User: The target is DUF5678 domain-containing protein, from Acidobacteriota.
Target sequence: MATLEQIINEARALTPAERRRLHQVLERELEQPAPAKESKPAYPTHEQERAWLEAHRDEYLGEWVALDGDRLLAHGPDARKVYEAARAKGVEAPFVERVQPKVDAFMGGWL
Starting nanobody sequence: DVQLVESGGGLVQAGGSLGLSCAASGTISSDAFMGWYRQAPGKQREMVATSLDARYIDYADSAKGRFTISRDNAKNTVYLQMNSLKPEDTAVYYCNYWALRGSYGTDDYWGQGTQVTVSS

Predicted starting complex, target first:
């Protein structure tokens, strides 16, 4: 079984080019998502949730919604109650967002 | 991390008024709710008032018309003005900071609480 110290000593025997490659590999692994456990998530894309919001904006305008993919778990005027209701349905990290009016080019999107 | 410091609790006669304040420090999110909860002996903690900003305020039915939450974002401070106090308002009042941005839950911080006692 190799200890960390043994691995470091073996790395010192590599050529400079090999050490650079090893450093790049290790740096990438430390910064990339491990399979679901050790990285910061990439920015959650939430493509399904955002598509849901686009499709239902007028229906829930001004309310908070809690989503899991394309499924509405809860909605209402109080974000904490909406979050807690979604958690009660077994969803640990629901997507919770306030439904706002769509901002178009003449009102937003500039600066 | 967020630290919350409450002040303003105390003893007051029924019908009186009391103001609470809660200053937040540390890493503060612009999308965080701040508010007040209370817990009377033998009862569950209940929401009194919450605010996201000046436009998004919610009150418990028991607080409407008597209590006013306000927020000074420049100072990261939330206030609760309590008027027409009743003995049933007697409780420990807790400041809460709640933000939805955490993985596997929320950023949810509480103050140590301040006692409000309303004598009849």
């Amino acid at each position: 079984m190799a200890t960390l110290e043994q691995i470091i000593n073996e790395a010192r025997a590599l050529t400079p080019a090999e050490r650079r490659r090893l450093h790049q590999v290790l740096e990438r692994e430390l910064e990339q998502p491990a399979p679901a456990k050790e990285s910061k998530p990439a920015y959650p894309t939430h493509e399904q949730e955002r598509a849901w919001l686009e499709a239902h904006r007028d229906e829930y305008l001004g309310e908070w919604v809690a989503l899991d993919g394309d499924r509405l778990l809860a909605h209402g005027p109080d974000a904490r109650k909406v979050y807690e209701a979604a958690r009660a349905k077994g969803v640990e990290a629901p997507f919770v967002e306030r439904v706002q009016p769509k901002v178009d080019a003449f009102m937003g999107g500039w600066l | 991390d967020v630290q919350l410091v409450e002040s303003g609790g105390g003893l007051v006669q029924a019908g009186g008024s009391l103001g609470l304040s809660c200053a937040a420090s540390g890493t503060i999110s612009s999308d965080a709710f701040m508010g007040w909860y209370r817990q009377a002996p033998g009862k569950q903690r209940e929401m009194v008032a919450t605010s996201l900003d000046a436009r998004y305020i919610d009150y418990a039915d028991s607080a409407k018309g008597r209590f006013t939450i306000s927020r000074d974002n420049a100072k990261n401070t939330v206030y609760l003005q309590m008027n027409s106090l009743k003995p049933e308002d007697t409780a420990v009042y807790y400041c809460n900071y709640w933000a939805l941005r955490g993985s596997y839950g929320t950023d949810d911080y509480w103050g140590q609480g301040t006692q409000v006692t309303v004598s009849s």
All poses and binding effects discussed here are computed predictions; none has been measured in a laboratory.
Would one anticipate the F33L/L52I/D58E candidate to bind the target less well than the parent, which for now is the starting design?

Expert: Yes, weaker binding is predicted, so the starting design stays the parent. Numbering simply counts along the chain. Residue 33 is in CDR1, while 52 and 58 are in CDR2. The replacements are mild: Phe33 loses its aromatic ring, Leu52 changes shape and Asp58 grows longer but stays acidic. Neither parent nor candidate can be placed reliably on the target, so contacts cannot explain the result.

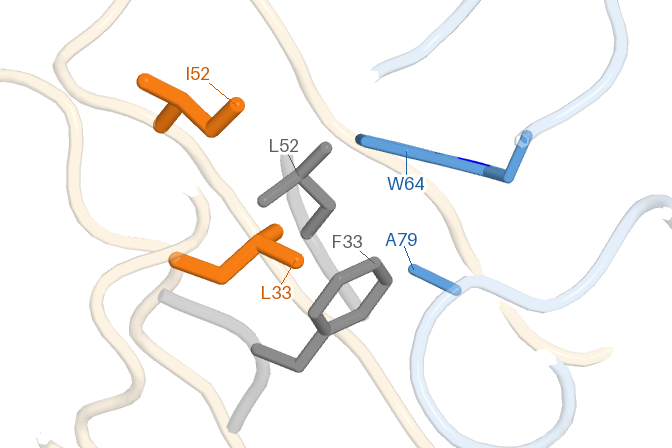
F33L and L52I near the target's Trp64 and Ala79, with old side chains in gray, new ones in orange and target residues in blue. These views use one predicted model apiece and draw its polar contacts as dashes; the discussion ignores those that don't recur across predictions.

User: On that same parent, does Y56D/T106I/D108Y weaken or strengthen the binder's predicted grip?

Expert: It is predicted to weaken it, and the parent is kept. Tyr56 in CDR2 gives up an aromatic ring for a negative charge. In CDR3, Thr106 becomes greasy and Asp108 swaps its charge for a large ring. With no dependable pose on either side, the cause stays open.

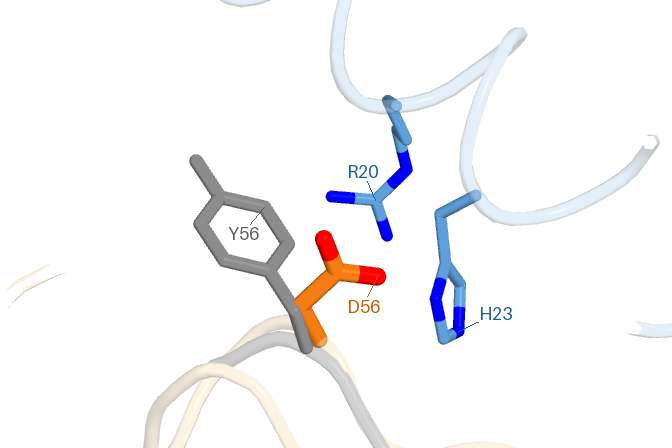
Y56D near the target's Arg20 and His23, with the old binder laid onto the new pose.

User: Is F33W/Y56F/N96W predicted to disrupt the binder's association with the target?

Expert: Yes, disruption is predicted, and the parent is unchanged. Phe33 becomes the larger Trp, Tyr56 loses only its hydroxyl, and Asn96, at the start of CDR3, trades a polar side chain for a bulky aromatic one. Again neither pose is reliable enough to tell which replacement does the harm.

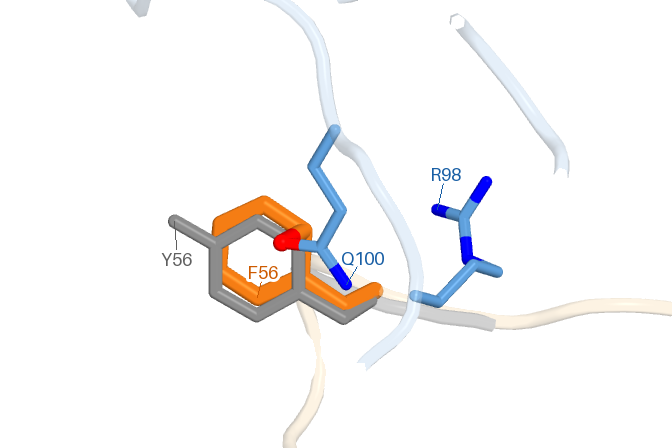
Y56F near the target's Arg98 and Gln100, with the old binder laid onto the new pose.

User: Y56F returns with new partners in Y56F/D58N/T106E. Would one anticipate weaker binding than the parent's?

Expert: No; better binding is predicted, and this candidate becomes the parent. It is also the first that can be placed with some confidence. Phe56 lies against the target's Arg98, Asn58 lightly meets Pro77 and Asp78, and Glu106 rests on Tyr83. One plausible factor is that D58N removes a negative charge close to the target's Asp78. Y56F alone cannot take the credit, since it also appears in a losing candidate.

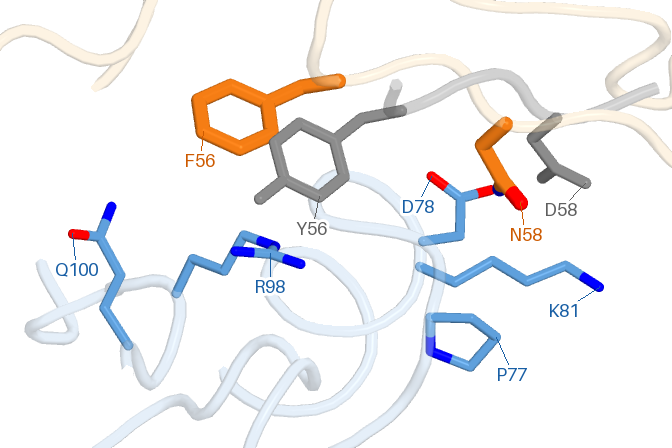
Y56F and D58N near the target's Pro77, Asp78, Lys81, Arg98 and Gln100.

User: From this new parent, does F33S/W98Y/G105Y weaken or strengthen the predicted grip?

Expert: It is predicted to weaken it greatly, so the parent stays. In the parent, Phe33 sits against the target's Trp64 and Ala79, and Trp98 in CDR3 covers Ala79, Arg80 and Tyr83. Gly105 makes only a light contact with Tyr83. The candidate has no dependable pose. Ser33 is small and polar, so it probably cannot replace the hydrophobic contact Phe33 provides, though W98Y may matter as much.

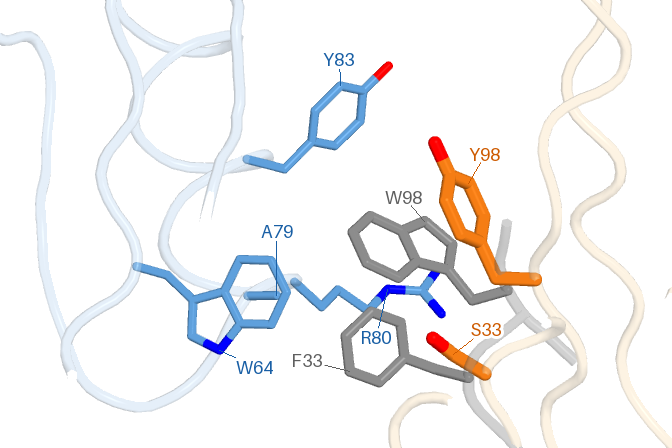
W98Y and F33S near the target's Trp64, Ala79, Arg80 and Tyr83, with the candidate laid onto the parent's pose.

User: Is F33G/L100M/S103K predicted to disrupt association?

Expert: Yes, severely, and the parent is retained. Phe33 touches the target's Trp64 and Ala79, Leu100 fills in against Tyr83 and Val96, and Ser103 lightly meets Pro44 and Ala93. None of these contacts can be confirmed in the candidate. Gly33 has no side chain to offer Trp64, a likely part of the loss, but the shares of L100M and S103K remain unknown.

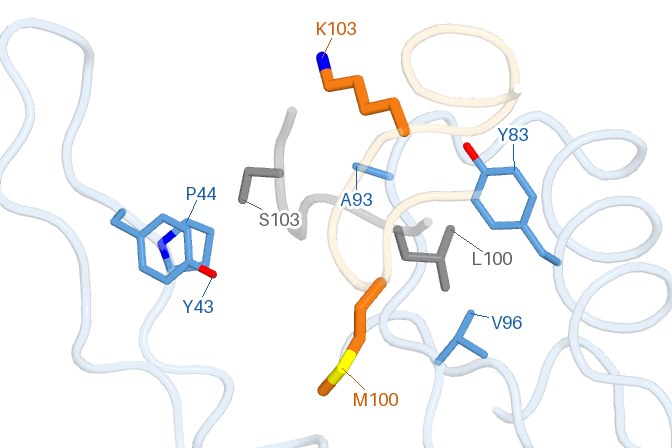
L100M and S103K near the target's Tyr43, Pro44, Tyr83, Ala93 and Val96, with the candidate laid onto the parent's pose.

User: Would one anticipate M34R/N58D/S103A to bind less well than the parent?

Expert: Yes, weaker binding is predicted, and the parent holds. Met34 in CDR1 has no lasting contact with the target, and Ser103 has only slight ones with Pro44 and Ala93. Asn58 lightly meets Pro77 and Asp78. Returning Asp to position 58 may restore repulsion with the target's Asp78. The candidate's pose is unreliable, however, and the new charge at Arg34 could also contribute.

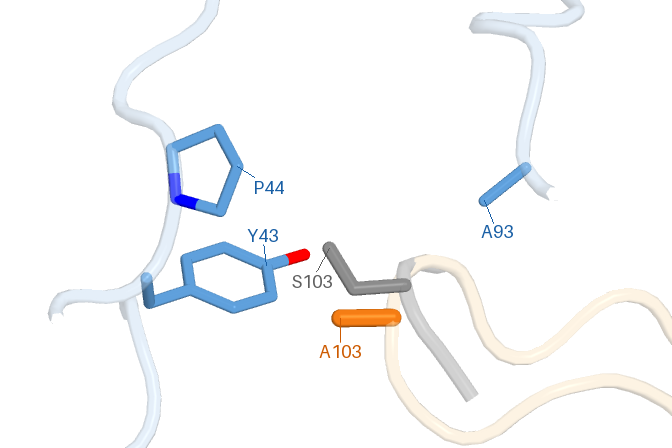
S103A near the target's Tyr43, Pro44 and Ala93, with the candidate laid onto the parent's pose.

User: Does F33I/F56A/Y104G weaken or strengthen the predicted grip?

Expert: It is predicted to strengthen it, and the candidate becomes the parent. Ile33 keeps its contact with the target's Trp64 but gives up Ala79. Ala56 still rests on Arg98, and Gly104 lightly meets Tyr83, where Tyr104 had no steady contact. The binder also shifts: framework residue Met47 now lies against Pro77 and Asp78, and the backbone of Ile57 hydrogen-bonds to Arg98. Three smaller side chains may leave room for that shift, but no single one can be credited.

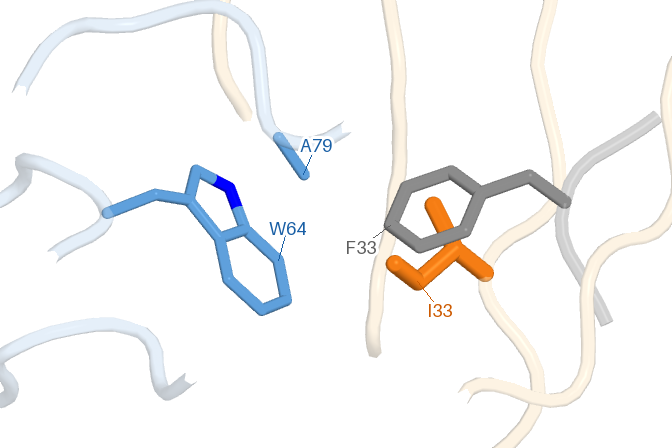
F33I near the target's Trp64 and Ala79.

User: With that as the parent, is I33K/G104Y/D108Q predicted to disrupt association?

Expert: Yes, severely, and the parent stays. Before the change, Ile33 sits against the target's Trp64, Gly104 lightly meets Tyr83, and Asp108 in CDR3 forms a salt bridge with Arg80. Afterwards the pose is no longer dependable. Gln108 is uncharged and cannot form that salt bridge, which probably costs binding, although I33K and G104Y may add to the damage.

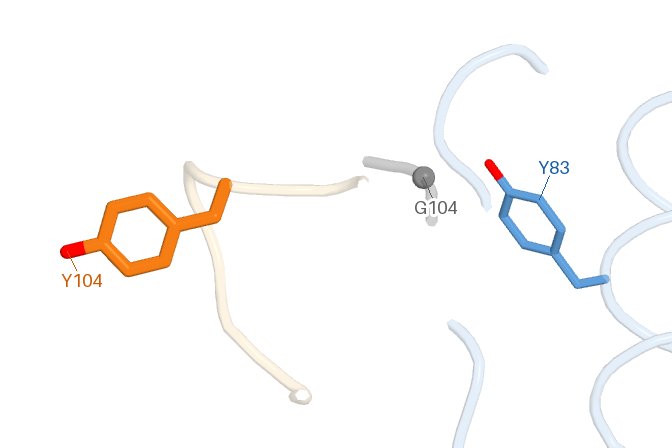
G104Y near the target's Tyr83, with the candidate laid onto the parent's pose.

User: Would one anticipate R55N/L100S/G105T to bind less well?

Expert: Yes, much weaker binding is predicted, so the parent is kept. Arg55 in CDR2 has no steady contact to lose, and Gly105 has only a slight one with Tyr83. Leu100 has more at stake, resting on the target's Tyr83 and Val96. Ser100 is smaller and polar, a likely poor substitute there. With no reliable pose for the candidate, that remains an inference.

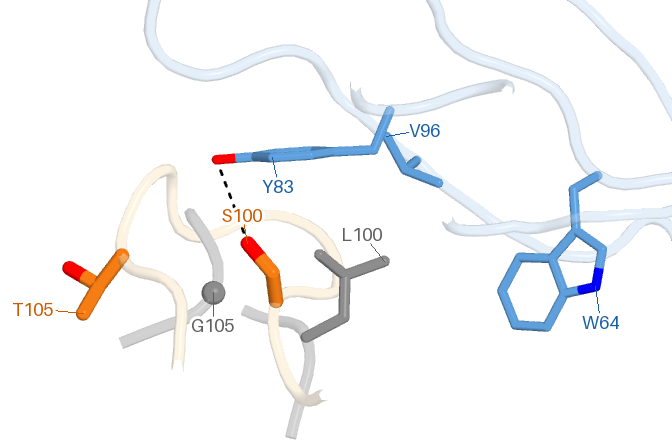
L100S and G105T near the target's Trp64, Tyr83 and Val96.

User: R55N comes back in D53S/R55N/S103G. Does this trio weaken or strengthen the predicted grip?

Expert: It is predicted to strengthen it, and the candidate becomes the parent. The backbone of Asn55 now hydrogen-bonds to the target's Arg98 and Gln100. Residue 53 has no steady contact before or after, and Gly103 drops light touches on Tyr83, Glu92 and Ala93. As the binder shifts, framework residue Tyr37 gains a hydrogen bond and close contact with Asp78, while Asn96 loses a hydrogen bond to Arg80. Removing Arg55's positive charge near Arg98 may help, but R55N also appears in the preceding losing candidate.

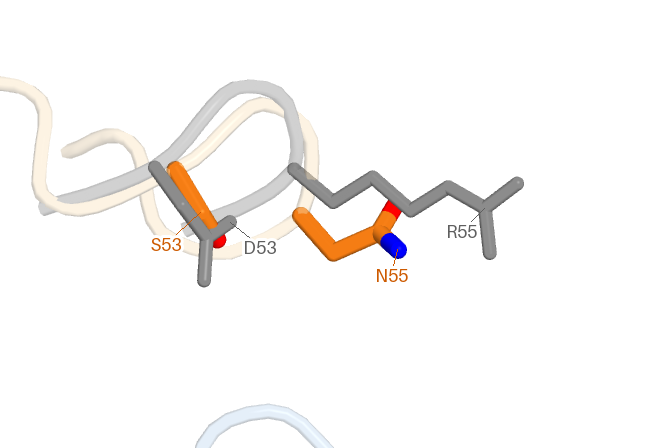
R55N and D53S, with the old binder laid onto the new pose and no target residue close enough to be drawn.

User: Is N58A/L100V/G104L predicted to disrupt association with the target?

Expert: Yes, disruption is predicted, and the parent remains. Asn58 has become a busy residue: its side chain hydrogen-bonds to the backbone of the target's Gly62 and also to Trp64 and Arg98, and it rests on Pro77. Ala58 merely lies against Trp64, as its side chain cannot hydrogen-bond, a probable reason for the loss. Val100 meets Glu84 instead of Tyr83 and Val96, and Leu104 loses a slight contact with Ala93. The whole pose differs, so the effects cannot be separated.

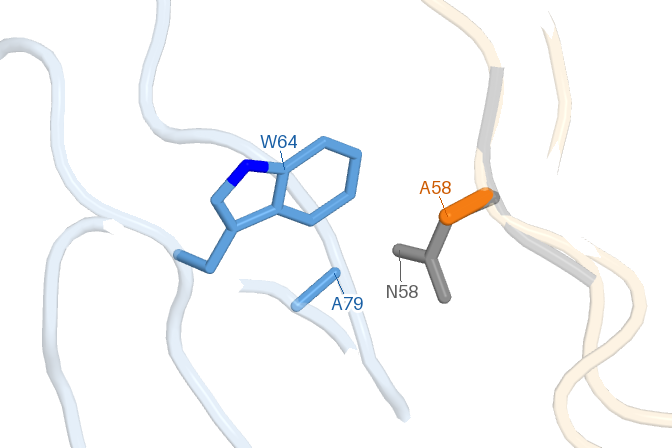
N58A near the target's Trp64 and Ala79, with the old binder laid onto the new pose.

User: Would one anticipate L52P/W98Y/L100Y to bind less well than the parent?

Expert: Yes, much weaker binding is predicted, and the parent stands. All three positions are in use: Leu52 against the target's Trp64, Trp98 against Ala79, Arg80 and Tyr83, and Leu100 against Tyr83 and Val96. The candidate's pose cannot be trusted. Tyr98 keeps an aromatic ring but is smaller than Trp, so it may cover less of the target. W98Y has now appeared in two badly losing candidates, never alone.

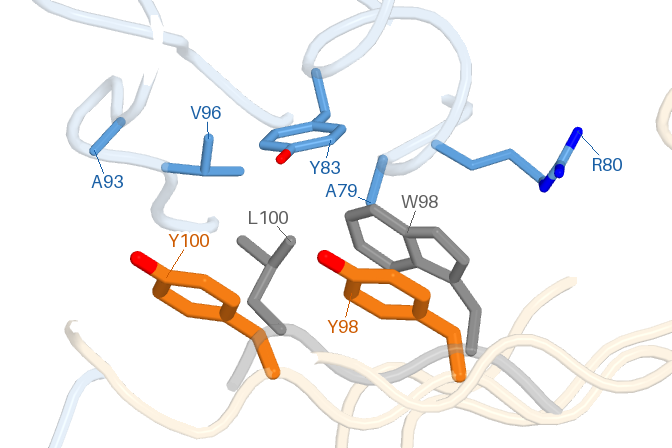
W98Y and L100Y near the target's Ala79, Arg80, Tyr83, Ala93 and Val96, with the candidate laid onto the parent's pose.

User: Does T50I/G104N/D108N weaken or strengthen the predicted grip?

Expert: It is predicted to weaken it greatly, leaving the parent in place. Thr50 in CDR2 and Gly104 have only light contacts, with the target's Pro77 and Ala93 respectively. Asp108 holds the salt bridge with Arg80. Asn108 is close to Asp in size but has no charge, so losing that ionic pair is a reasonable explanation. The candidate's uncertain pose prevents a firmer one.

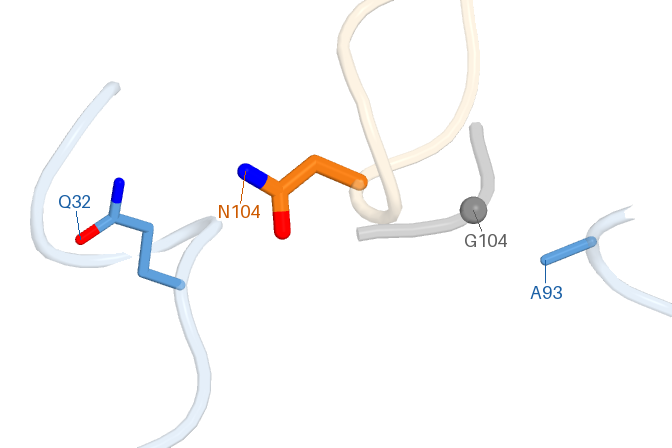
G104N near the target's Gln32 and Ala93, with the candidate laid onto the parent's pose.

User: Is L52K/A99R/E106P predicted to disrupt association?

Expert: No, association is predicted to improve, and the candidate becomes the parent. Lys52 still rests on the target's Trp64, Pro106 still rests on Tyr83, and residue 99 in CDR3 has no steady contact either way. Elsewhere, Asn96 regains its hydrogen bond to Arg80, while Tyr37 loses contact with Arg80 and Ala56 with Arg98. These gains and losses do not clearly explain the improvement.

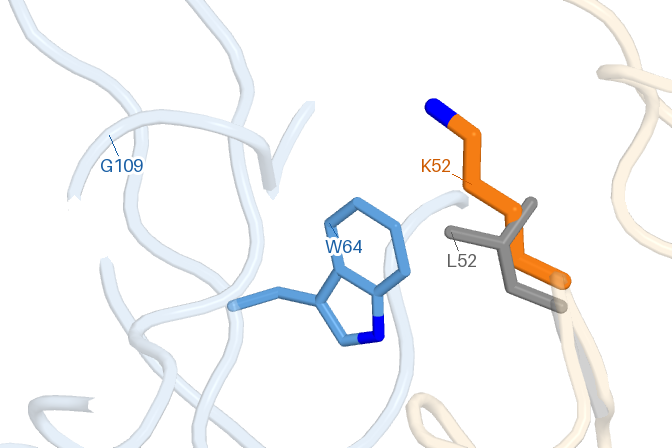
L52K near the target's Trp64 and Gly109.

User: Now N55R/N58D/P106H. Would one anticipate weaker binding than the parent's?

Expert: Yes, much weaker binding is predicted, and the parent is kept. Arg55 loses the backbone hydrogen bonds to the target's Arg98 and Gln100, leaving slight contact. Asp58 gains a salt bridge with Arg98 and keeps a hydrogen bond to Trp64, but loses Gly62 and Pro77. His106 still meets Tyr83, while Lys52 loses Trp64 as the pose shifts. Placing Arg55 beside the like-charged Arg98 is probably unfavorable, and the new salt bridge does not make up for the losses.

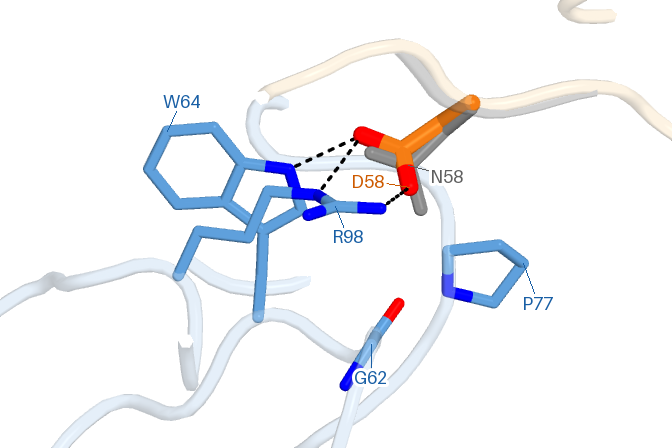
N58D near the target's Gly62, Trp64, Pro77 and Arg98, with the old binder laid onto the new pose.

User: And N55G/N96F/P106R: does it weaken or strengthen the predicted grip?

Expert: It is predicted to weaken it greatly, so the parent is unchanged. That parent uses Asn55's backbone to hydrogen-bond to the target's Arg98 and Gln100, Asn96 to hydrogen-bond to Arg80, and Pro106 to rest on Tyr83. The candidate has no dependable pose. Phe96 cannot make its predecessor's side-chain hydrogen bond, one likely cost among three simultaneous changes.

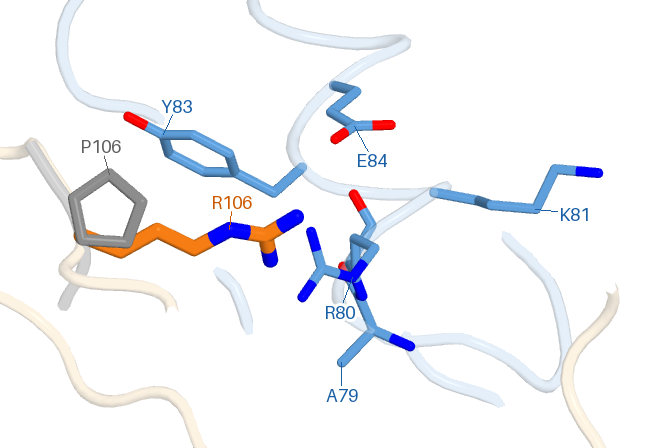
P106R near the target's Ala79, Arg80, Lys81, Tyr83 and Glu84, with the candidate laid onto the parent's pose.

User: Which design is the overall best?

Expert: It is the parent created by L52K/A99R/E106P, predicted to bind far better than the starting design. Its modelled interface carries moderate confidence.
Final nanobody sequence: DVQLVESGGGLVQAGGSLGLSCAASGTISSDAIMGWYRQAPGKQREMVATSKSANAINYADSAKGRFTISRDNAKNTVYLQMNSLKPEDTAVYYCNYWRLRGGGGPDDYWGQGTQVTVSS

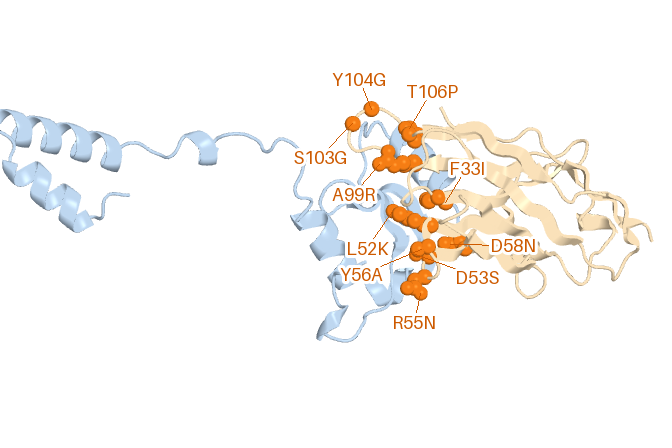
The whole final complex, with the target in pale blue, the binder in pale orange and the side chains that differ from the start as orange spheres.

User: What, then, does this target want from a binder?

Expert: The predictions favor a hydrophobic core flanked by polar and charged contacts. Trp98 covers the target's Ala79, Arg80 and Tyr83, and Leu100 meets Tyr83 and Val96; every candidate that changes either one loses. Position 33 favors a hydrophobic side chain facing Trp64. Phe and Ile both serve there, while Ser, Gly and Lys appear only in losing candidates. Position 52 can use Leu or Lys against Trp64, and 106 can use Glu or Pro against Tyr83.

Asp108 is favored for its salt bridge with Arg80, as no uncharged replacement succeeds. Asn58 suits the polar surroundings of Gly62, Trp64 and Arg98, whereas Asp and Ala there accompany losses. Asn55 places its backbone against Arg98 and Gln100. Asn96 adds a hydrogen bond to Arg80, helpful perhaps but not essential, since one improved parent lacks it. The framework contributes through Tyr37, Met47 and Trp110, none of them varied here.

The predictions advise against a positive charge at 55 near Arg98, an acid at 58 near Asp78, and bulk at 104, where Gly fares best. Since every candidate combines three replacements, these are tendencies, not isolated effects.